A leucine on a helix of the target, flanked by a methionine and a lysine, sat at the center of this binding site. The target was an HPr family phosphocarrier protein from Entomospira, and the binder was a 119-residue nanobody. Every statement about binding here was inferred from predicted structures, with nothing measured.

Target sequence: MVHEKVTIIDPIGLHARPTSILVNEAKKYESKMTIRYGEKEASLVAMLKVLALAVAEGAEVEISAEGSDEEDALKGVIAVMKSNNLI

Starting nanobody: QVKLQESGGGLVQPGGSLRLSCASSVPISSMAVMGWYRQAPGKQRELVAGILRSGSTHYADSVKGRFTISRDDAKNTVFLQMNSLTTEDTAVYYCNAFLRTRVVEADYWGQGTQVTVSS

Numbering runs sequentially along each chain rather than by an antibody scheme. The target's Leu48 lay in a greasy helical patch with Met47, Leu51, Ala52 and Leu53, interrupted by Lys49, with Lys40 and Glu41 on a nearby strand. Each mutant was built on the baseline, the best design so far, and compared with it.

The first mutant combined V33I in the binder's CDR1 with L52W and H58V in CDR2. Val33 had touched the target's Leu48, Leu52 its Leu51, and His58 its Met47, Leu48 and Leu51. Following these substitutions, the binder was predicted to bind far less tightly. No reliable complex emerged. The bulky tryptophan was a suspect, but was not tested alone.

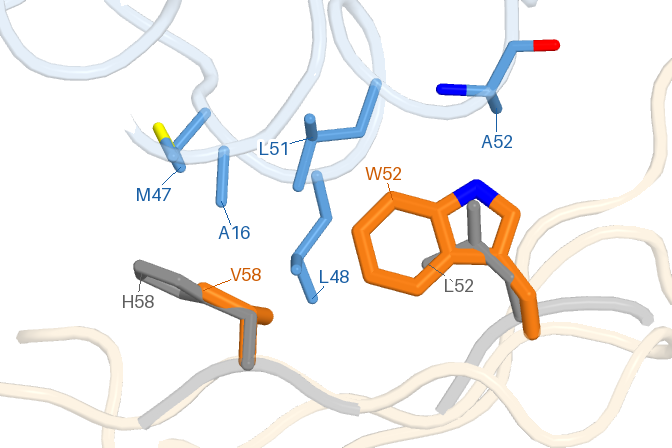
L52W and H58V laid onto the earlier pose, with old side chains gray, new ones orange, and target residues, including Met47, Leu48 and Leu51, blue. These views use one predicted model apiece and draw its polar contacts as dashes; only those that persist from model to model count as bonds in the text.

Next came V33I alone, adding a carbon against the target's Leu48. Computed binding was about the same. Isoleucine also reached Lys49 and Ala52, while the binder's Leu52 gained the target's Ala52 and its Arg100 lost Lys40. The starting design stayed the baseline.

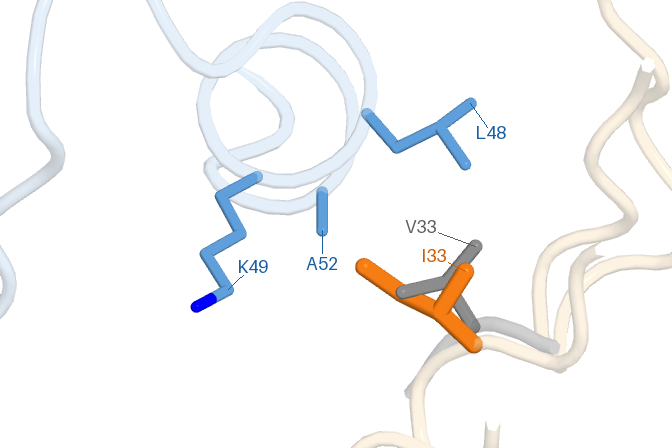
V33I beside the target's Leu48, Lys49 and Ala52.

G35R in CDR1 and G50A in CDR2 replaced glycines that only grazed the target's Leu48. Predicted engagement waned sharply, with no dependable binding geometry. These glycines probably left a hollow for the leucine, which added side chains would fill.

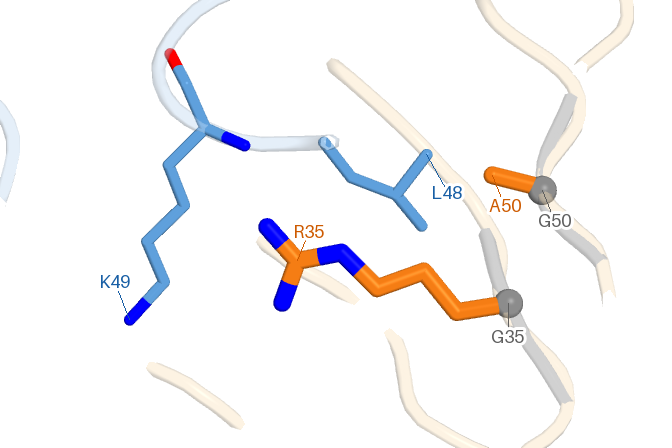
G35R and G50A laid onto the earlier pose near the target's Leu48 and Lys49.

G35L changed just one of those glycines, offering the target's Leu48 a hydrophobic partner. It rendered the binder far less potent in the prediction, again without a credible complex. Since an uncharged side chain also fared badly, lack of room was the likelier problem.

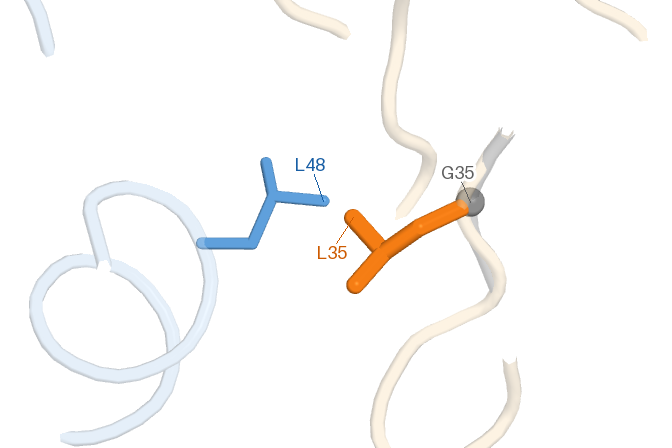
G35L laid onto the earlier pose beside the target's Leu48.

Another mutant joined L52F to F98V and D107Y in CDR3. The binder's Leu52 had rested on the target's Leu51, Phe98 had lain against Lys49, and Asp107 had formed a salt bridge with that lysine. With these substitutions, the binder was expected to hold on far less tightly. Its placement became uncertain. Altering both partners of Lys49 may have hurt, as may the ring at position 52.

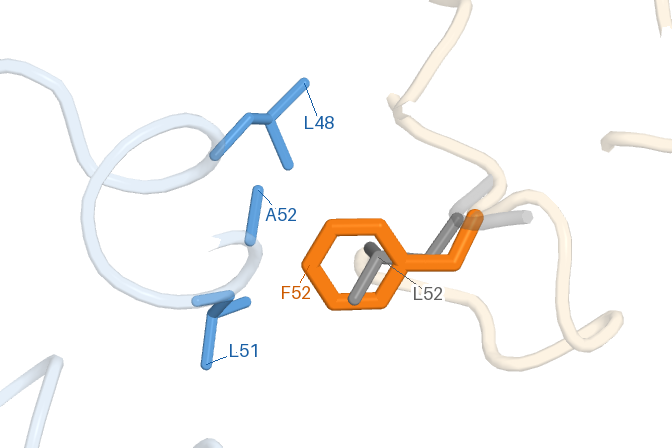
L52F laid onto the earlier pose near the target's Leu48, Leu51 and Ala52.

G35F, H58M and E105R followed. The binder's Gly35 had brushed the target's Leu48, His58 had covered Met47, Leu48 and Leu51, and Glu105 in CDR3 had skimmed Glu41. Computed binding was far weaker, with no trustworthy arrangement. Given the G35L result, phenylalanine at 35 could have been enough to cause this.

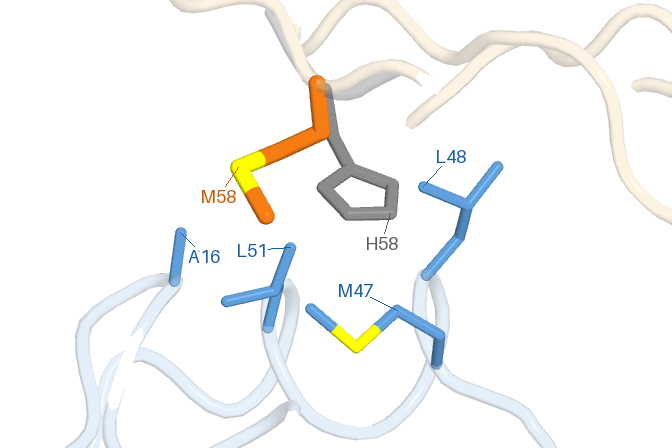
H58M laid onto the earlier pose near the target's Met47, Leu48 and Leu51.

L52I rearranged the side chain touching the target's Leu51 without changing its size. Modelled engagement waned. Isoleucine still met Leu51, so the contacts did not explain the drop, though branching nearer the backbone may have fitted these surroundings less well.

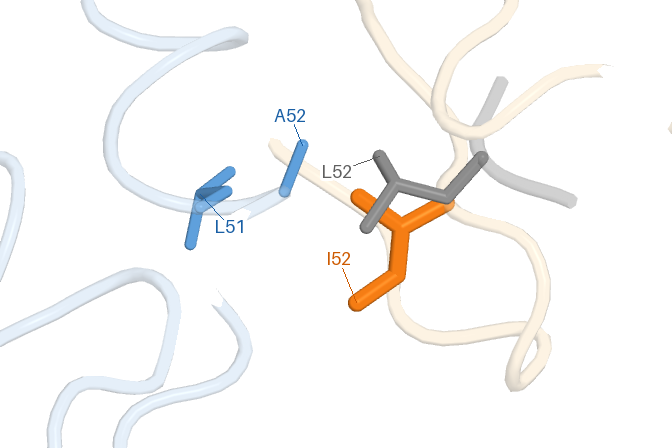
L52I beside the target's Leu51 and Ala52.

L99Q and R100W came together in CDR3. Leu99 had no steady target contact, while Arg100 lay against the target's Lys40 and hydrogen-bonded to the backbone of Glu41. The pair made the binder more potent in the prediction and became the baseline. Trp100 spanned Lys40, Ala52 and Leu53, and the binder's Leu52 picked up the target's Ala52. Gln99 made no lasting contact, so the likelier contributor was tryptophan, which covered hydrophobic surface and removed a positive charge beside a lysine.

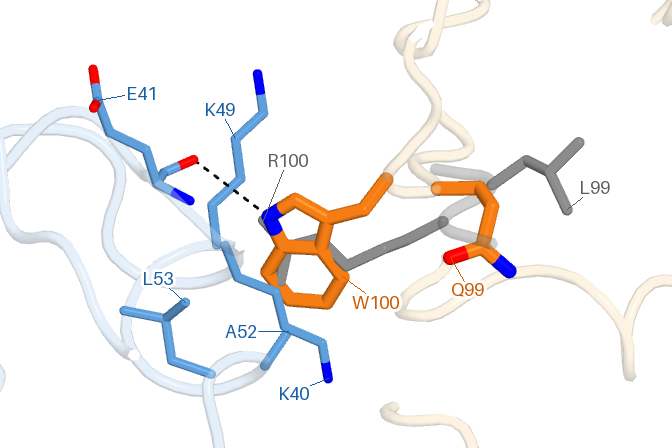
R100W and L99Q, with target residues including Lys40, Ala52 and Leu53.

V103G removed a CDR3 side chain that had no steady hold on the target. Following it, the binder was predicted to bind more tightly, and Gly103 joined the baseline. The glycine only brushed the target's Glu39, Lys40 and Glu41. Perhaps it let the loop settle closer to that strand.

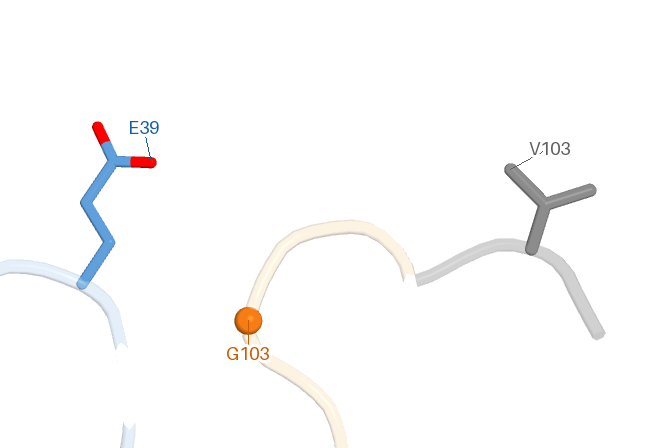
V103G near the target's Glu39, with the old binder laid onto the new pose.

H58M was then paired with W100R. The binder's His58 had touched the target's Met47, Leu48 and Leu51, while Trp100 covered Lys40, Ala52 and Leu53 and by now hydrogen-bonded to Glu41's backbone. The computed result was far weaker binding. Met58 kept the histidine's partners. Arg100 bonded to Ala52's backbone, but lost Leu53 and put a positive charge near Lys40, making it the more probable cause.

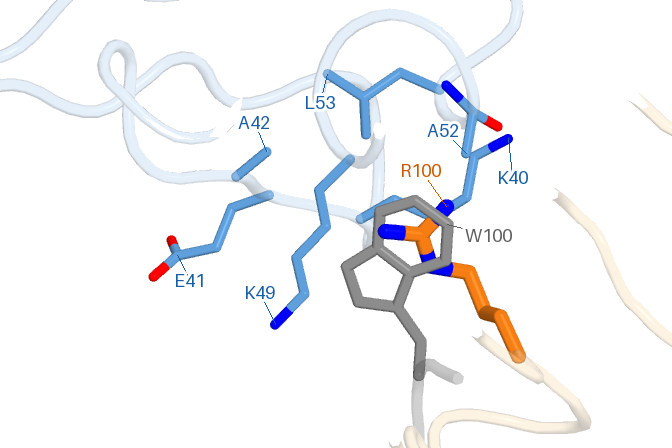
W100R, with target residues including Lys40, Glu41, Ala52 and Leu53.

V33I returned on this baseline, where valine still touched the target's Leu48. Predicted engagement persisted essentially unchanged, and the substitution was not kept. Isoleucine again added Lys49 and Ala52, but the binder's His58 lost the target's Met47, possibly offsetting the gain.

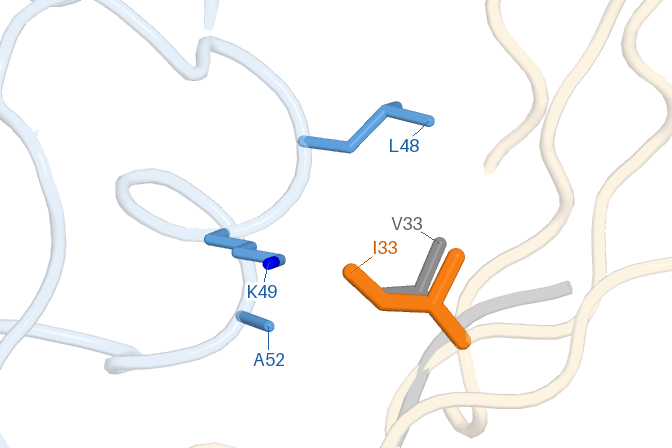
V33I with the target's Leu48, Lys49 and Ala52.

L52V shortened the binder's leucine lying against the target's Leu51 and Ala52. It left the binder less potent in the prediction. Valine kept both partners, but the binder's His58 lost the target's Leu48 and Leu51, suggesting that position 52 influenced how the rest of CDR2 sat.

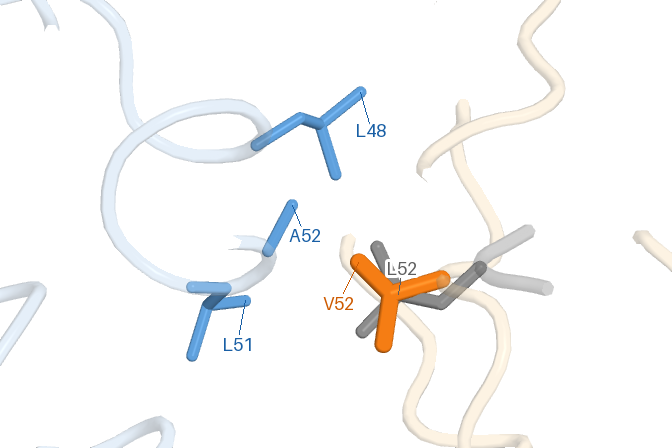
L52V beside the target's Leu48, Leu51 and Ala52.

V33I, at the contact with the target's Leu48, was next combined with T57I in CDR2 and R102G in CDR3, where neither old residue had a steady partner. This mutant was expected to bind about as tightly as the baseline, which stood. Ile33 again reached Lys49 and Ala52, while Ile57 and Gly102 stayed unengaged.

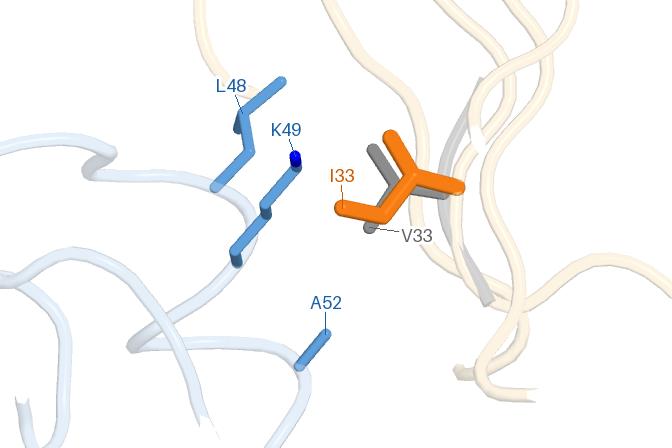
V33I near the target's Leu48, Lys49 and Ala52.

V33I, G50L and F98W enlarged the binder's valine and glycine beside the target's Leu48 and its phenylalanine against Lys49. Computed binding was far weaker, and no convincing complex formed. Because V33I had been tolerated alone, crowding by Leu50, Trp98 or both was the likely cause.

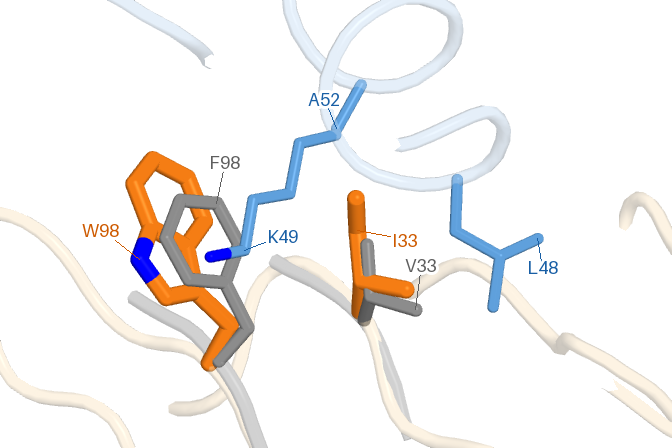
F98W and V33I laid onto the earlier pose near the target's Leu48, Lys49 and Ala52.

M34T changed a CDR1 residue without a steady target contact. Modelled engagement stayed about level, and the baseline remained. Threonine found no partner either, probably because this position pointed into the nanobody.

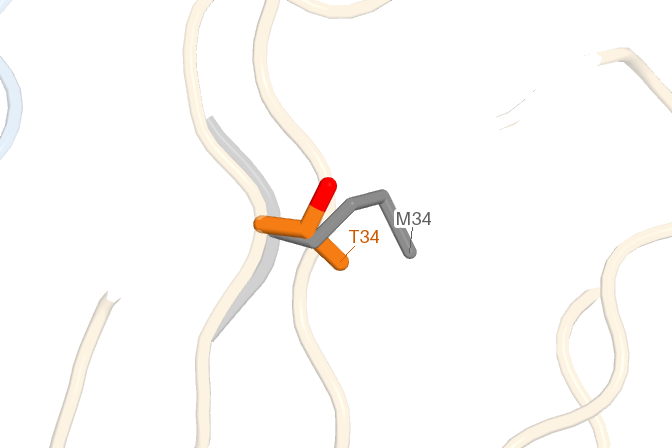
M34T, with no target residue close enough to be drawn.

T101R placed a charge in CDR3, where threonine had made no consistent contact. It rendered the binder neither more nor less potent in the prediction and was not kept. Arg101 also stayed clear of the target, which may explain why the charge was tolerated here.

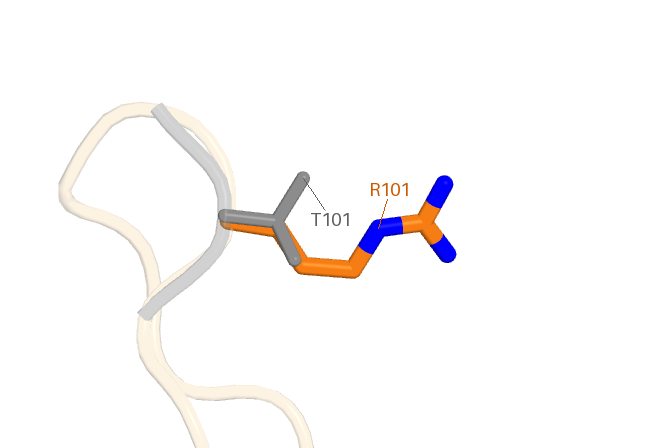
T101R, with no target residue near enough to show.

V33I and L52V were then joined by V104G in CDR3. The binder's Val33 had touched the target's Leu48, its Leu52 had touched Leu51 and Ala52, and Val104 had no steady partner. Following these substitutions, the binder was predicted to bind more tightly, and all three entered the baseline. Ile33 added Lys49 and Ala52, Val52 kept its partners, and Gly104 remained unengaged. The binder's His58 lost Leu51, and Asp107 lost its salt bridge to Lys49.

The contacts did not readily explain this gain. Alone, V33I had been neutral and L52V unfavorable, so either the larger residue at 33 complemented the smaller one at 52, or Gly104 eased the loop's shape, or both.

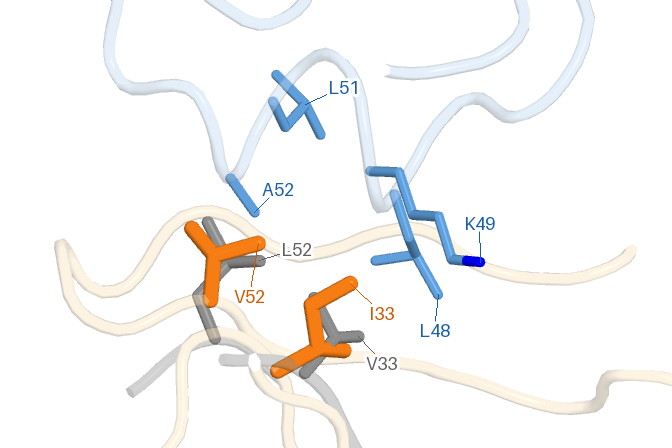
L52V and V33I beside the target's Leu48, Lys49, Leu51 and Ala52.

I33L was paired with S56W in CDR2. Ile33 had spanned the target's Leu48, Lys49 and Ala52, while Ser56 had grazed Leu51. The computed outcome was weaker binding. Leu33 kept only Leu48, and Trp56 reached the target's His15 and Ala16. The new contacts may not have repaid those lost, or tryptophan may itself have been awkward.

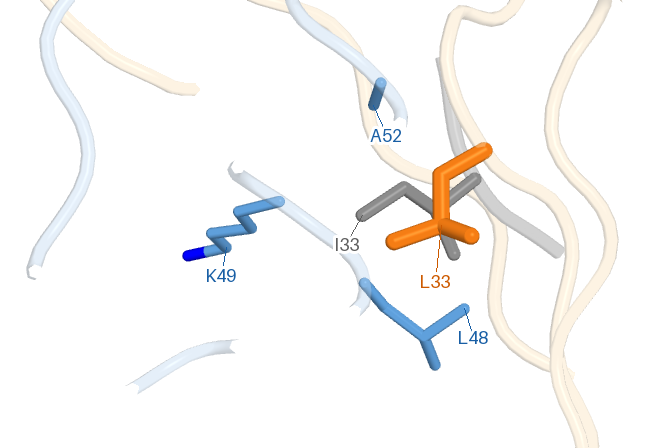
I33L near the target's Leu48, Lys49 and Ala52.

H58V replaced the histidine resting on the target's Met47 and Leu48. Predicted engagement held about steady, so the baseline kept histidine. Valine touched the same residues, suggesting that simple packing mattered more here than the ring's polar chemistry.

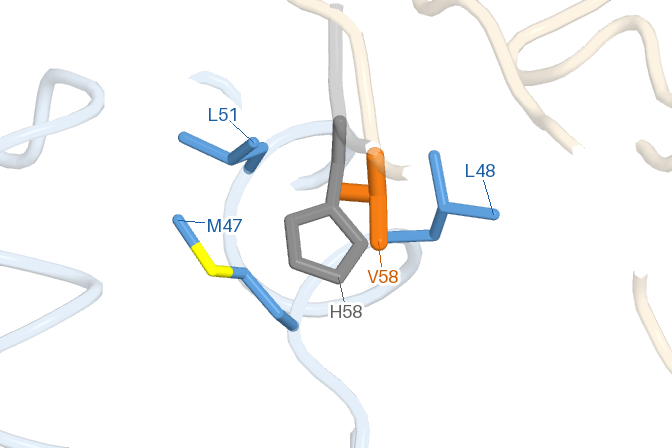
H58V beside the target's Met47, Leu48 and Leu51.

The best design overall carried V33I, L52V, L99Q, R100W, V103G and V104G. It was predicted to bind far better than the start, through a confidently modelled interface in which its Glu105 now formed the salt bridge with the target's Lys49.

Final nanobody: QVKLQESGGGLVQPGGSLRLSCASSVPISSMAIMGWYRQAPGKQRELVAGIVRSGSTHYADSVKGRFTISRDDAKNTVFLQMNSLTTEDTAVYYCNAFQWTRGGEADYWGQGTQVTVSS

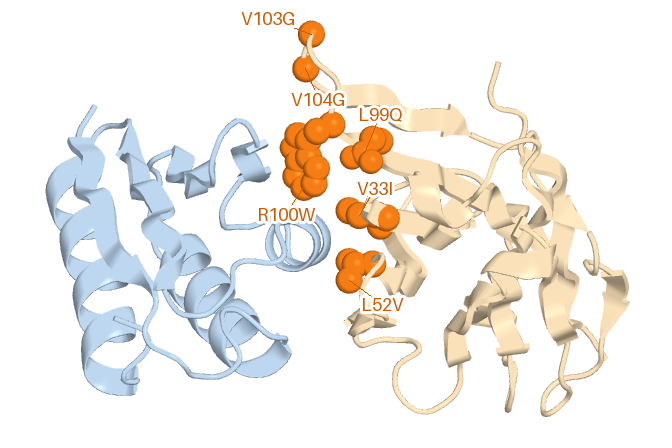
The whole final complex, with the target pale blue, the binder pale orange, and side chains that differ from the start as orange spheres.

Against this target, the predictions favored a snug hydrophobic pocket for Leu48, lined by the binder's Ile33, framework Leu47 and His58, with valine also acceptable at 58. They favored leaving glycine at 35 and probably at 50. Binder position 52 needed an aliphatic side chain against the target's Leu51 and Ala52: leucine originally, or valine when accompanied by Ile33 and Gly104.

In CDR3, the favored design had tryptophan at 100 across the target's Lys40, Ala52 and Leu53, phenylalanine at 98 and a nearby acidic residue for Lys49, and glycine at 103. The clearest thing to avoid was bulk at 35. Aromatic rings at 52, replacements for Phe98 and a return to arginine at 100 also accompanied large predicted losses, though only in combination with other substitutions.